The target was a nucleotidyltransferase family protein from Enterococcus.

Target sequence: MIYSIEEIQSVIKPVCEAYRIREVYLFGSYARGEADEQSDLDFVVDTVDSKIVSLLDKMAFKNQLENLLDKEIDVILKSSLDNPSNRKRNPFFLKNIQEDMKVIYGAERQVFVN

Starting minibinder sequence: SRAATEGKATLTAQKMARTAHLIRNLQNLRADLRRRLAAGDGDPAELRDKISEVETFLAELEGRYDILRARYIALRRMLQ

Predicted complex (target, then binder):
């Protein structure tokens, strides 16, 4: 199965809302328009102020999305990309992700205006 | 084409590295939970439940790693 970006957005939206995810970015073959039937889904997830606070939370979130999309999913935390130590340790990997990144979910982290 | 196959091999290697990193982190978490259980540091039922959950995730990731490794080997053979 090769999903469109719109299909991916529709599936992940309720899960992201339940976990209070701030943003999700697509990278990799799906972001580049190069996905095939065997392609995984690759996400960068901004978990600031979310329900994802532990490694086990991250794994549960990942597993729930894998079950809904019937695909292998990689989840990379946005905080890992913003960390200067990680940029020094893994420059090729971070550059490739940053070049590919396409926002596919953004929480409306707006206070309601009275 | 050769370039497409090389690209797929590179991406597979990157996924292997990320999967291995997750496995290592979960192994470290399991070791920490086991140490706490042995030391009486926390609720033993809760700690045992968390260890069981970690072991479930490790089994899944180890299976994924094996699939990625087999895929990588096949791609590298095509490039020889």
């Amino acid at each position: 199965m090769i999903y469109s970006i719109e299909e991916i957005q529709s599936v992940i939206k309720p899960v992201c809302e339940a976990y209070r995810i701030r943003e999700v970015y697509l990278f990799g073959s799906y972001a580049r328009g190069e996905a095939d039937e065997q392609s995984d889904l690759d996400f960068v997830v901004d978990t600031v102020d979310s329900k994802i606070v532990s490694l086990l939370d991250k794994m549960a979130f990942k597993n729930q999305l894998e079950n809904l999309l019937d695909k292998e999913i990689d989840v990379i935390l946005k905080s890992s990309l913003d960390n200067p130590s990680n940029r020094k340790r893994n420059p090729f990997f971070l550059k490739n992700i940053q070049e590919d990144m396409k926002v596919i979910y953004g929480a409306e982290r707006q206070v309601f205006v009275n | 084409s050769r370039a497409a196959t090389e690209g797929k091999a590179t991406l597979t290697a990157q996924k292997m590295a990320r999967t291995a990193h997750l496995i290592r982190n979960l192994q470290n978490l399991r070791a920490d939970l086991r140490r706490r259980l042995a030391a009486g540091d926390g609720d033993p039922a809760e700690l045992r439940d968390k260890i069981s959950e970690v072991e479930t995730f490790l089994a899944e990731l180890e299976g994924r790693y094996d699939i990625l490794r087999a895929r990588y080997i096949a791609l590298r053979r095509m490039l020889q």

All structures here were predicted, and every binding outcome was computed from their interfaces rather than measured.

The first mutant, E60→M in the binder's second helix, was predicted to be beneficial. Glutamate and methionine both only grazed target N63, so the contacts did not explain the gain. This mutant became the reference, the best design so far, on which further edits were made.

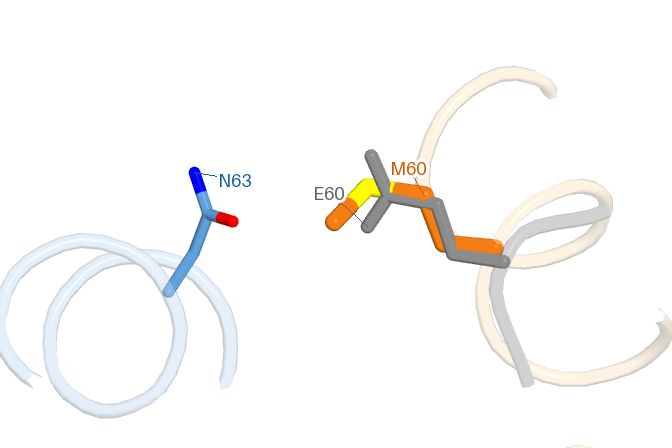
E60→M beside target N63, with the old side chain in gray, the new one in orange and the target residue in blue. Here and below, any dashes link polar atoms that lie close in one sampled model; the text goes by what most predictions agree on, which may be fewer bonds.

Combining V54→M with F57→Q was expected to reduce affinity sharply. In the reference, binder V54 rested against target L56, while binder F57 lay across target L56, M59, A60 and N63. The mutant could not be placed reliably on the target. Trading a broad aromatic ring for a polar amide was a plausible cause, though the two edits were not separated.

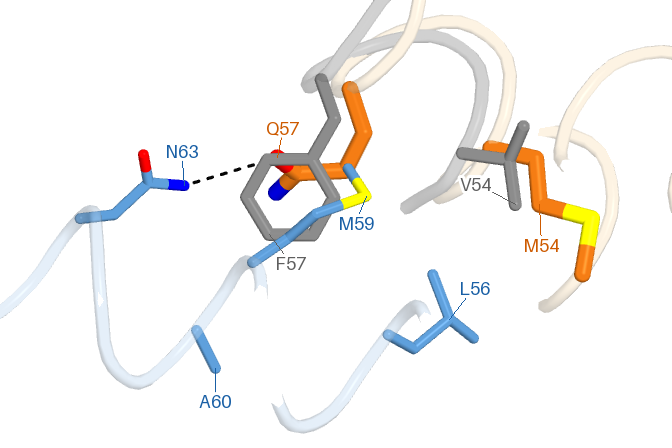
F57→Q and V54→M with target L56, M59, A60 and N63.

L29→Q, in the first helix, was predicted to be strongly deleterious. The leucine had packed against target L56, and with glutamine no dependable binding mode emerged. This suggested that the target's leucine needed a nonpolar partner here.

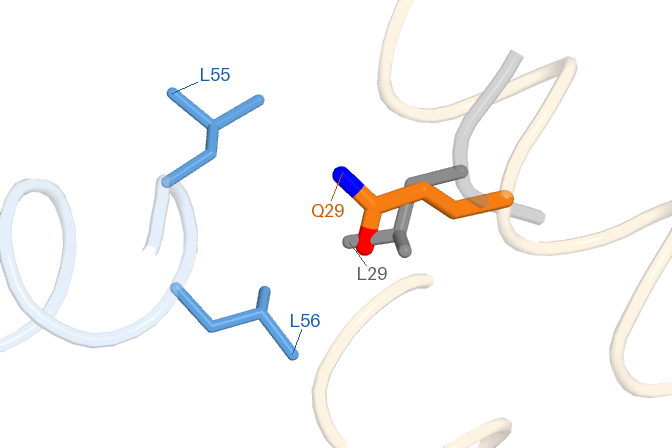
L29→Q with target L55 and L56.

A large loss of affinity was expected from N25→F together with F57→W. Binder N25 had only brushed target L55, whereas F57 had covered four residues of the same target helix. The modelled complex became uncertain. Either larger side chain might have crowded the interface, but neither could be blamed alone.

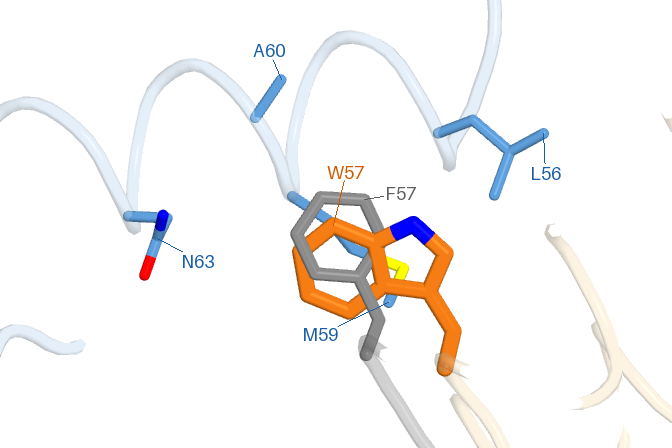
F57→W with target L56, M59, A60 and N63.

The edit L26→I was predicted to be highly deleterious. Binder L26 had sat against target L55, and the mutant had no trustworthy placement. Isoleucine is about as large and hydrophobic as leucine but branches closer to the backbone, so shape probably mattered at this position.

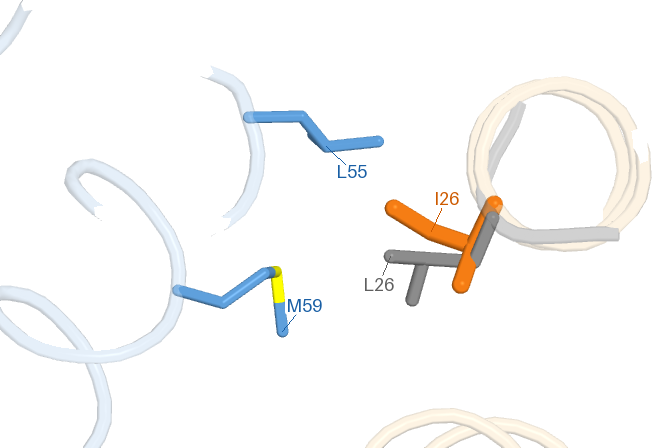
L26→I, overlaid on the reference pose, with target L55 and M59.

K15→Q was expected to reduce affinity greatly. The binder's lysine had formed salt bridges with target D40, D42 and D74, and without it the binder's position was unresolved. Glutamine can donate hydrogen bonds, but it presumably could not replace a positive charge among three carboxylates.

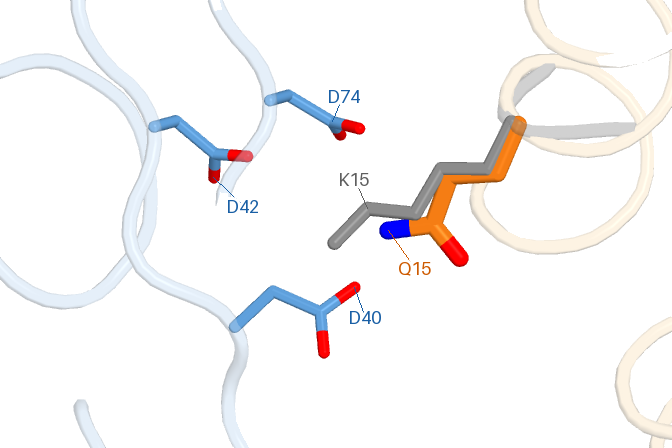
K15→Q, overlaid on the reference pose, with target D40, D42 and D74.

The mutant carrying R18→M and V54→A was expected to enhance affinity. Methionine gave up the arginine's salt bridge with target D74 but kept its packing against target I76 and F93, while alanine retained only a light touch on target L56. Elsewhere, binder R64 gained a salt bridge with target D74, binder K15 packed against that same aspartate, and binder M60 settled onto target N63. A nonpolar residue may have suited position 18 once another arginine served the aspartate, although neither edit was tested alone. Both entered the reference.

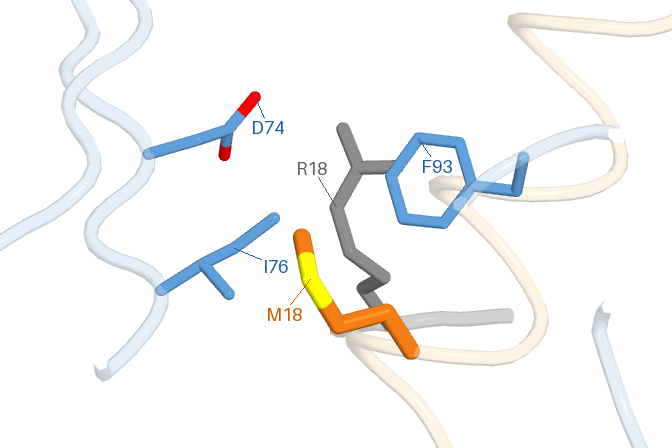
R18→M with target D74, I76 and F93.

For F57→G, the prediction was strongly deleterious. Glycine removed the entire side chain that had covered target L56, M59, A60 and N63, and no reliable complex was obtained. This single edit showed that position 57 mattered in its own right, probably through packing, though glycine also tends to destabilize helices.

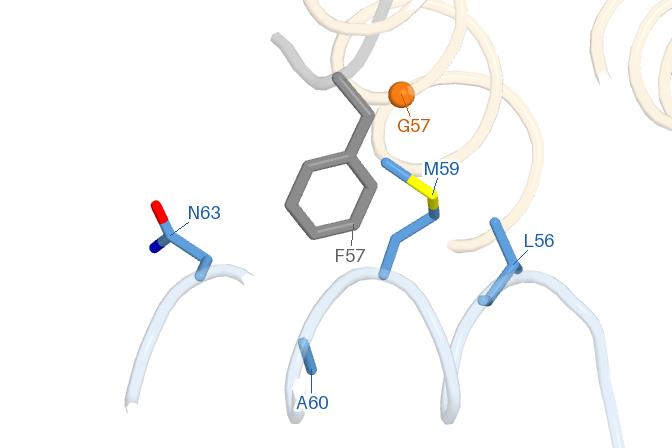
F57→G with target L56, M59, A60 and N63.

K15→R was expected to reduce affinity substantially. Where lysine had bridged target D40, D42 and D74, arginine engaged only D40. Binder Q14 also lost target F93, binder M60 lost target N63, and binder R71 lost its salt bridge with target D40, while binder R64 came near the like charge of target K62. Positive charge alone thus seemed insufficient, and lysine's compact ammonium group probably fitted the acidic cluster better than a broad guanidinium.

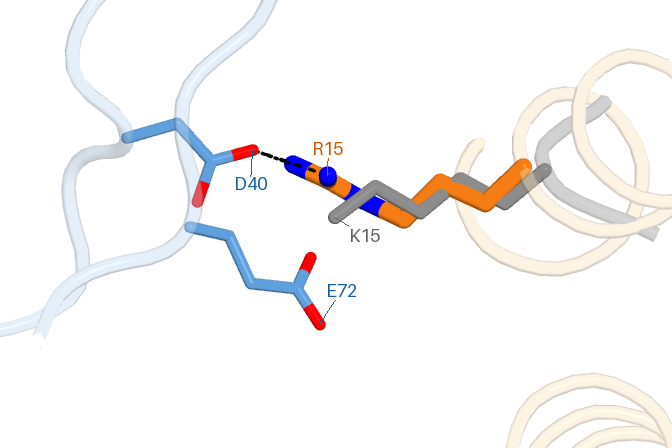
K15→R, with the earlier binder overlaid on the new pose, beside target D40 and E72.

I67→R, in the second helix, was expected to enhance affinity greatly. Isoleucine had made no consistent contact with the target, whereas arginine formed a salt bridge with E72 in a target loop. The added charge pair apparently outweighed any repulsion from binder R64 lying close to target K62. This mutant became the reference.

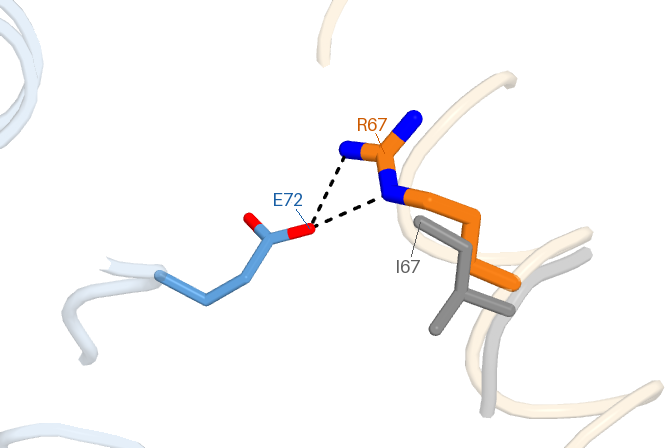
I67→R with target E72.

Together, L11→E, E53→Q and L61→T were predicted to be beneficial. Binder position 11 exchanged packing against target F93 for a salt bridge with target R32, although the glutamate also lay near the negative target D42. Binder Q53 packed against target L56, which E53 had only skimmed, and T61 kept little of the leucine's contact with target M59. Meanwhile, binder L22 and L26 gained contact with target M59, and binder L29 with target L55. The gain could have come from the new charge pair, the redistributed packing or both, and all three edits were carried forward.

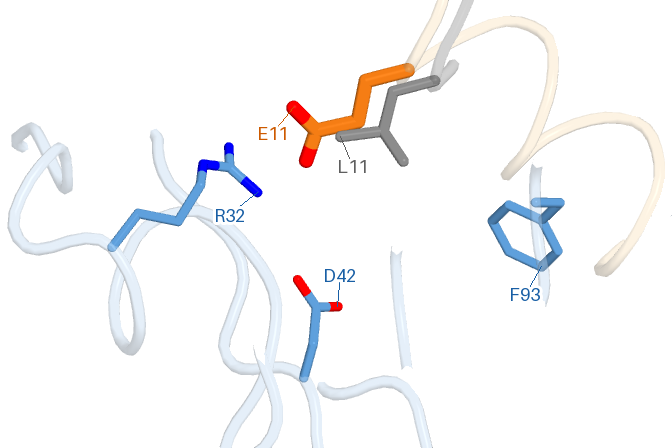
L11→E with target R32, D42 and F93.

The combination of K15→Y, L26→Y and F57→K was predicted to be severely deleterious. It removed the lysine that bridged three target aspartates, enlarged the residue facing target L55 and M59, and put a charge where a ring had covered target L56, M59 and A60. No credible binding mode remained. Each position had already been sensitive to a single edit, so any of them could have contributed.

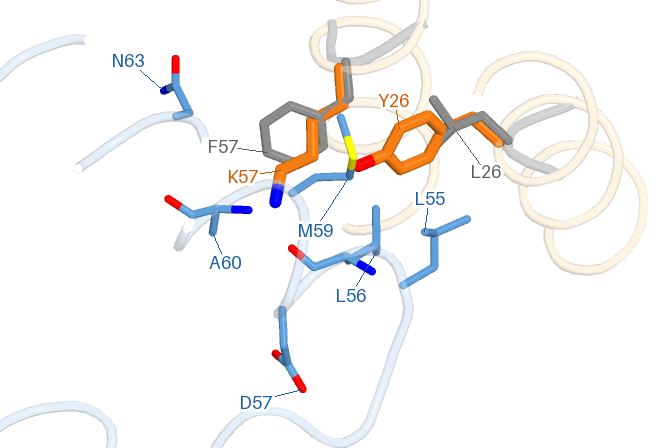
F57→K and L26→Y, overlaid on the reference pose, with target L55, L56, D57, M59, A60 and N63.

L29→F was predicted to be neutral. Phenylalanine kept the leucine's contacts with target L55 and L56 and added target S54. Set beside the glutamine mutant, this suggested that position 29 needed hydrophobicity but had some latitude in size. The reference kept leucine.

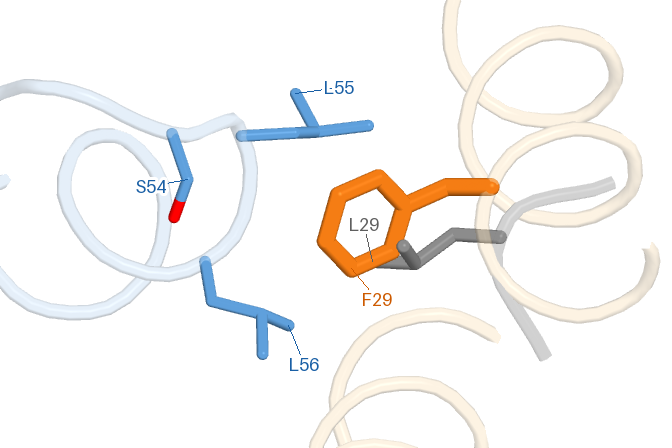
L29→F with target S54, L55 and L56.

With F57→Y, affinity was expected to stay about the same. Both rings lay against target L56, M59 and A60, so the hydroxyl seemed to be accommodated without adding anything useful. Phenylalanine was retained.

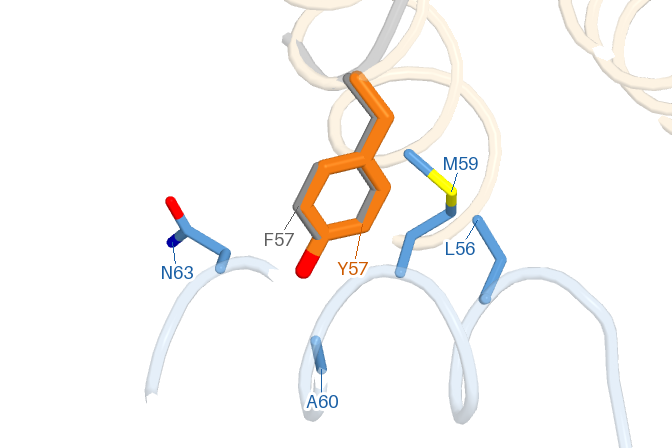
F57→Y with target L56, M59, A60 and N63.

Pairing L26→F with R64→I was expected to reduce affinity steeply. Binder L26 had contacted target L55 and M59, and binder R64 had formed salt bridges with target D40, E72 and D74. The mutant could not be positioned with confidence, which might have reflected crowding at the first site, lost charge pairing at the second, or both.

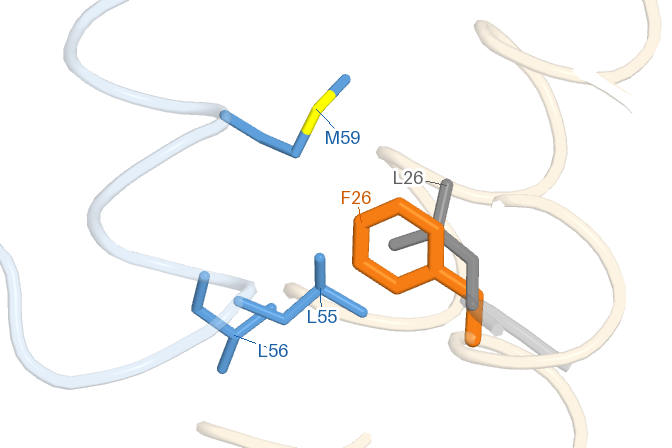
L26→F with target L55, L56 and M59.

The edits L26→W and A54→F were jointly predicted to be very deleterious. Tryptophan still met target L55 and M59, but phenylalanine made no lasting contact where alanine had grazed target L56. Binder M18, L22 and L29 lost their packing against target I76, M59 and L55, respectively. Added bulk may have displaced the first helix, although the share of each edit was unknown.

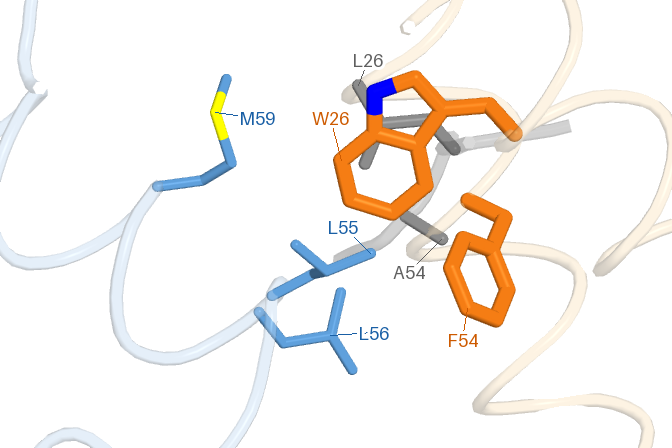
L26→W and A54→F with target L55, L56 and M59.

A neutral effect was predicted for Q53→R. Arginine leaned on target L56 as glutamine had, suggesting that the contact relied on the aliphatic stem common to both. The reference was unchanged.

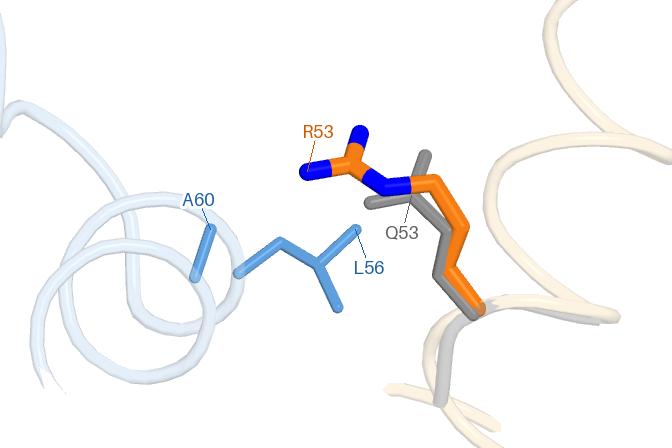
Q53→R with target L56 and A60.

The best design overall was the reference carrying L11→E, R18→M, E53→Q, V54→A, E60→M, L61→T and I67→R. Its interface was modelled with confidence, and together these edits were expected to enhance affinity greatly over the start.

Final minibinder sequence: SRAATEGKATETAQKMAMTAHLIRNLQNLRADLRRRLAAGDGDPAELRDKISQAETFLAMTEGRYDRLRARYIALRRMLQ

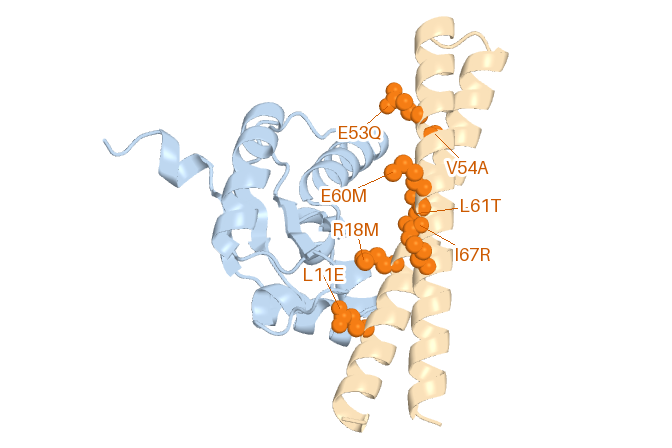
The final complex, with the target in pale blue, the binder in pale orange and side chains that differ from the start as orange spheres.

The predictions favored a binder that matched two kinds of target surface. The acidic one, formed by target D40, D42, E72 and D74, called for lysine at binder position 15, supported by arginines at 64, 67 and 71. Single edits backed the choices at 15 and 67 most directly. Further salt bridges joined binder K8 to target D36 and binder E11 to target R32.

The hydrophobic surface, around target L55, L56, M59 and A60, favored leucine at binder position 26, leucine or phenylalanine at 29, and phenylalanine or tyrosine at 57. Methionine was preferred to glutamate at binder position 60, beside target N63, and binder M18 covered a separate nonpolar spot at target I76 and F93. Binder position 53 accepted glutamine or arginine.

The predictions argued against replacing binder K15, even with arginine, and against isoleucine at 26, glutamine at 29 or glycine at 57. Aromatic residues at 26, larger residues at 25 or 54, glutamine, lysine or tryptophan at 57, and loss of binder R64 also looked unfavorable, though these were seen only alongside other edits.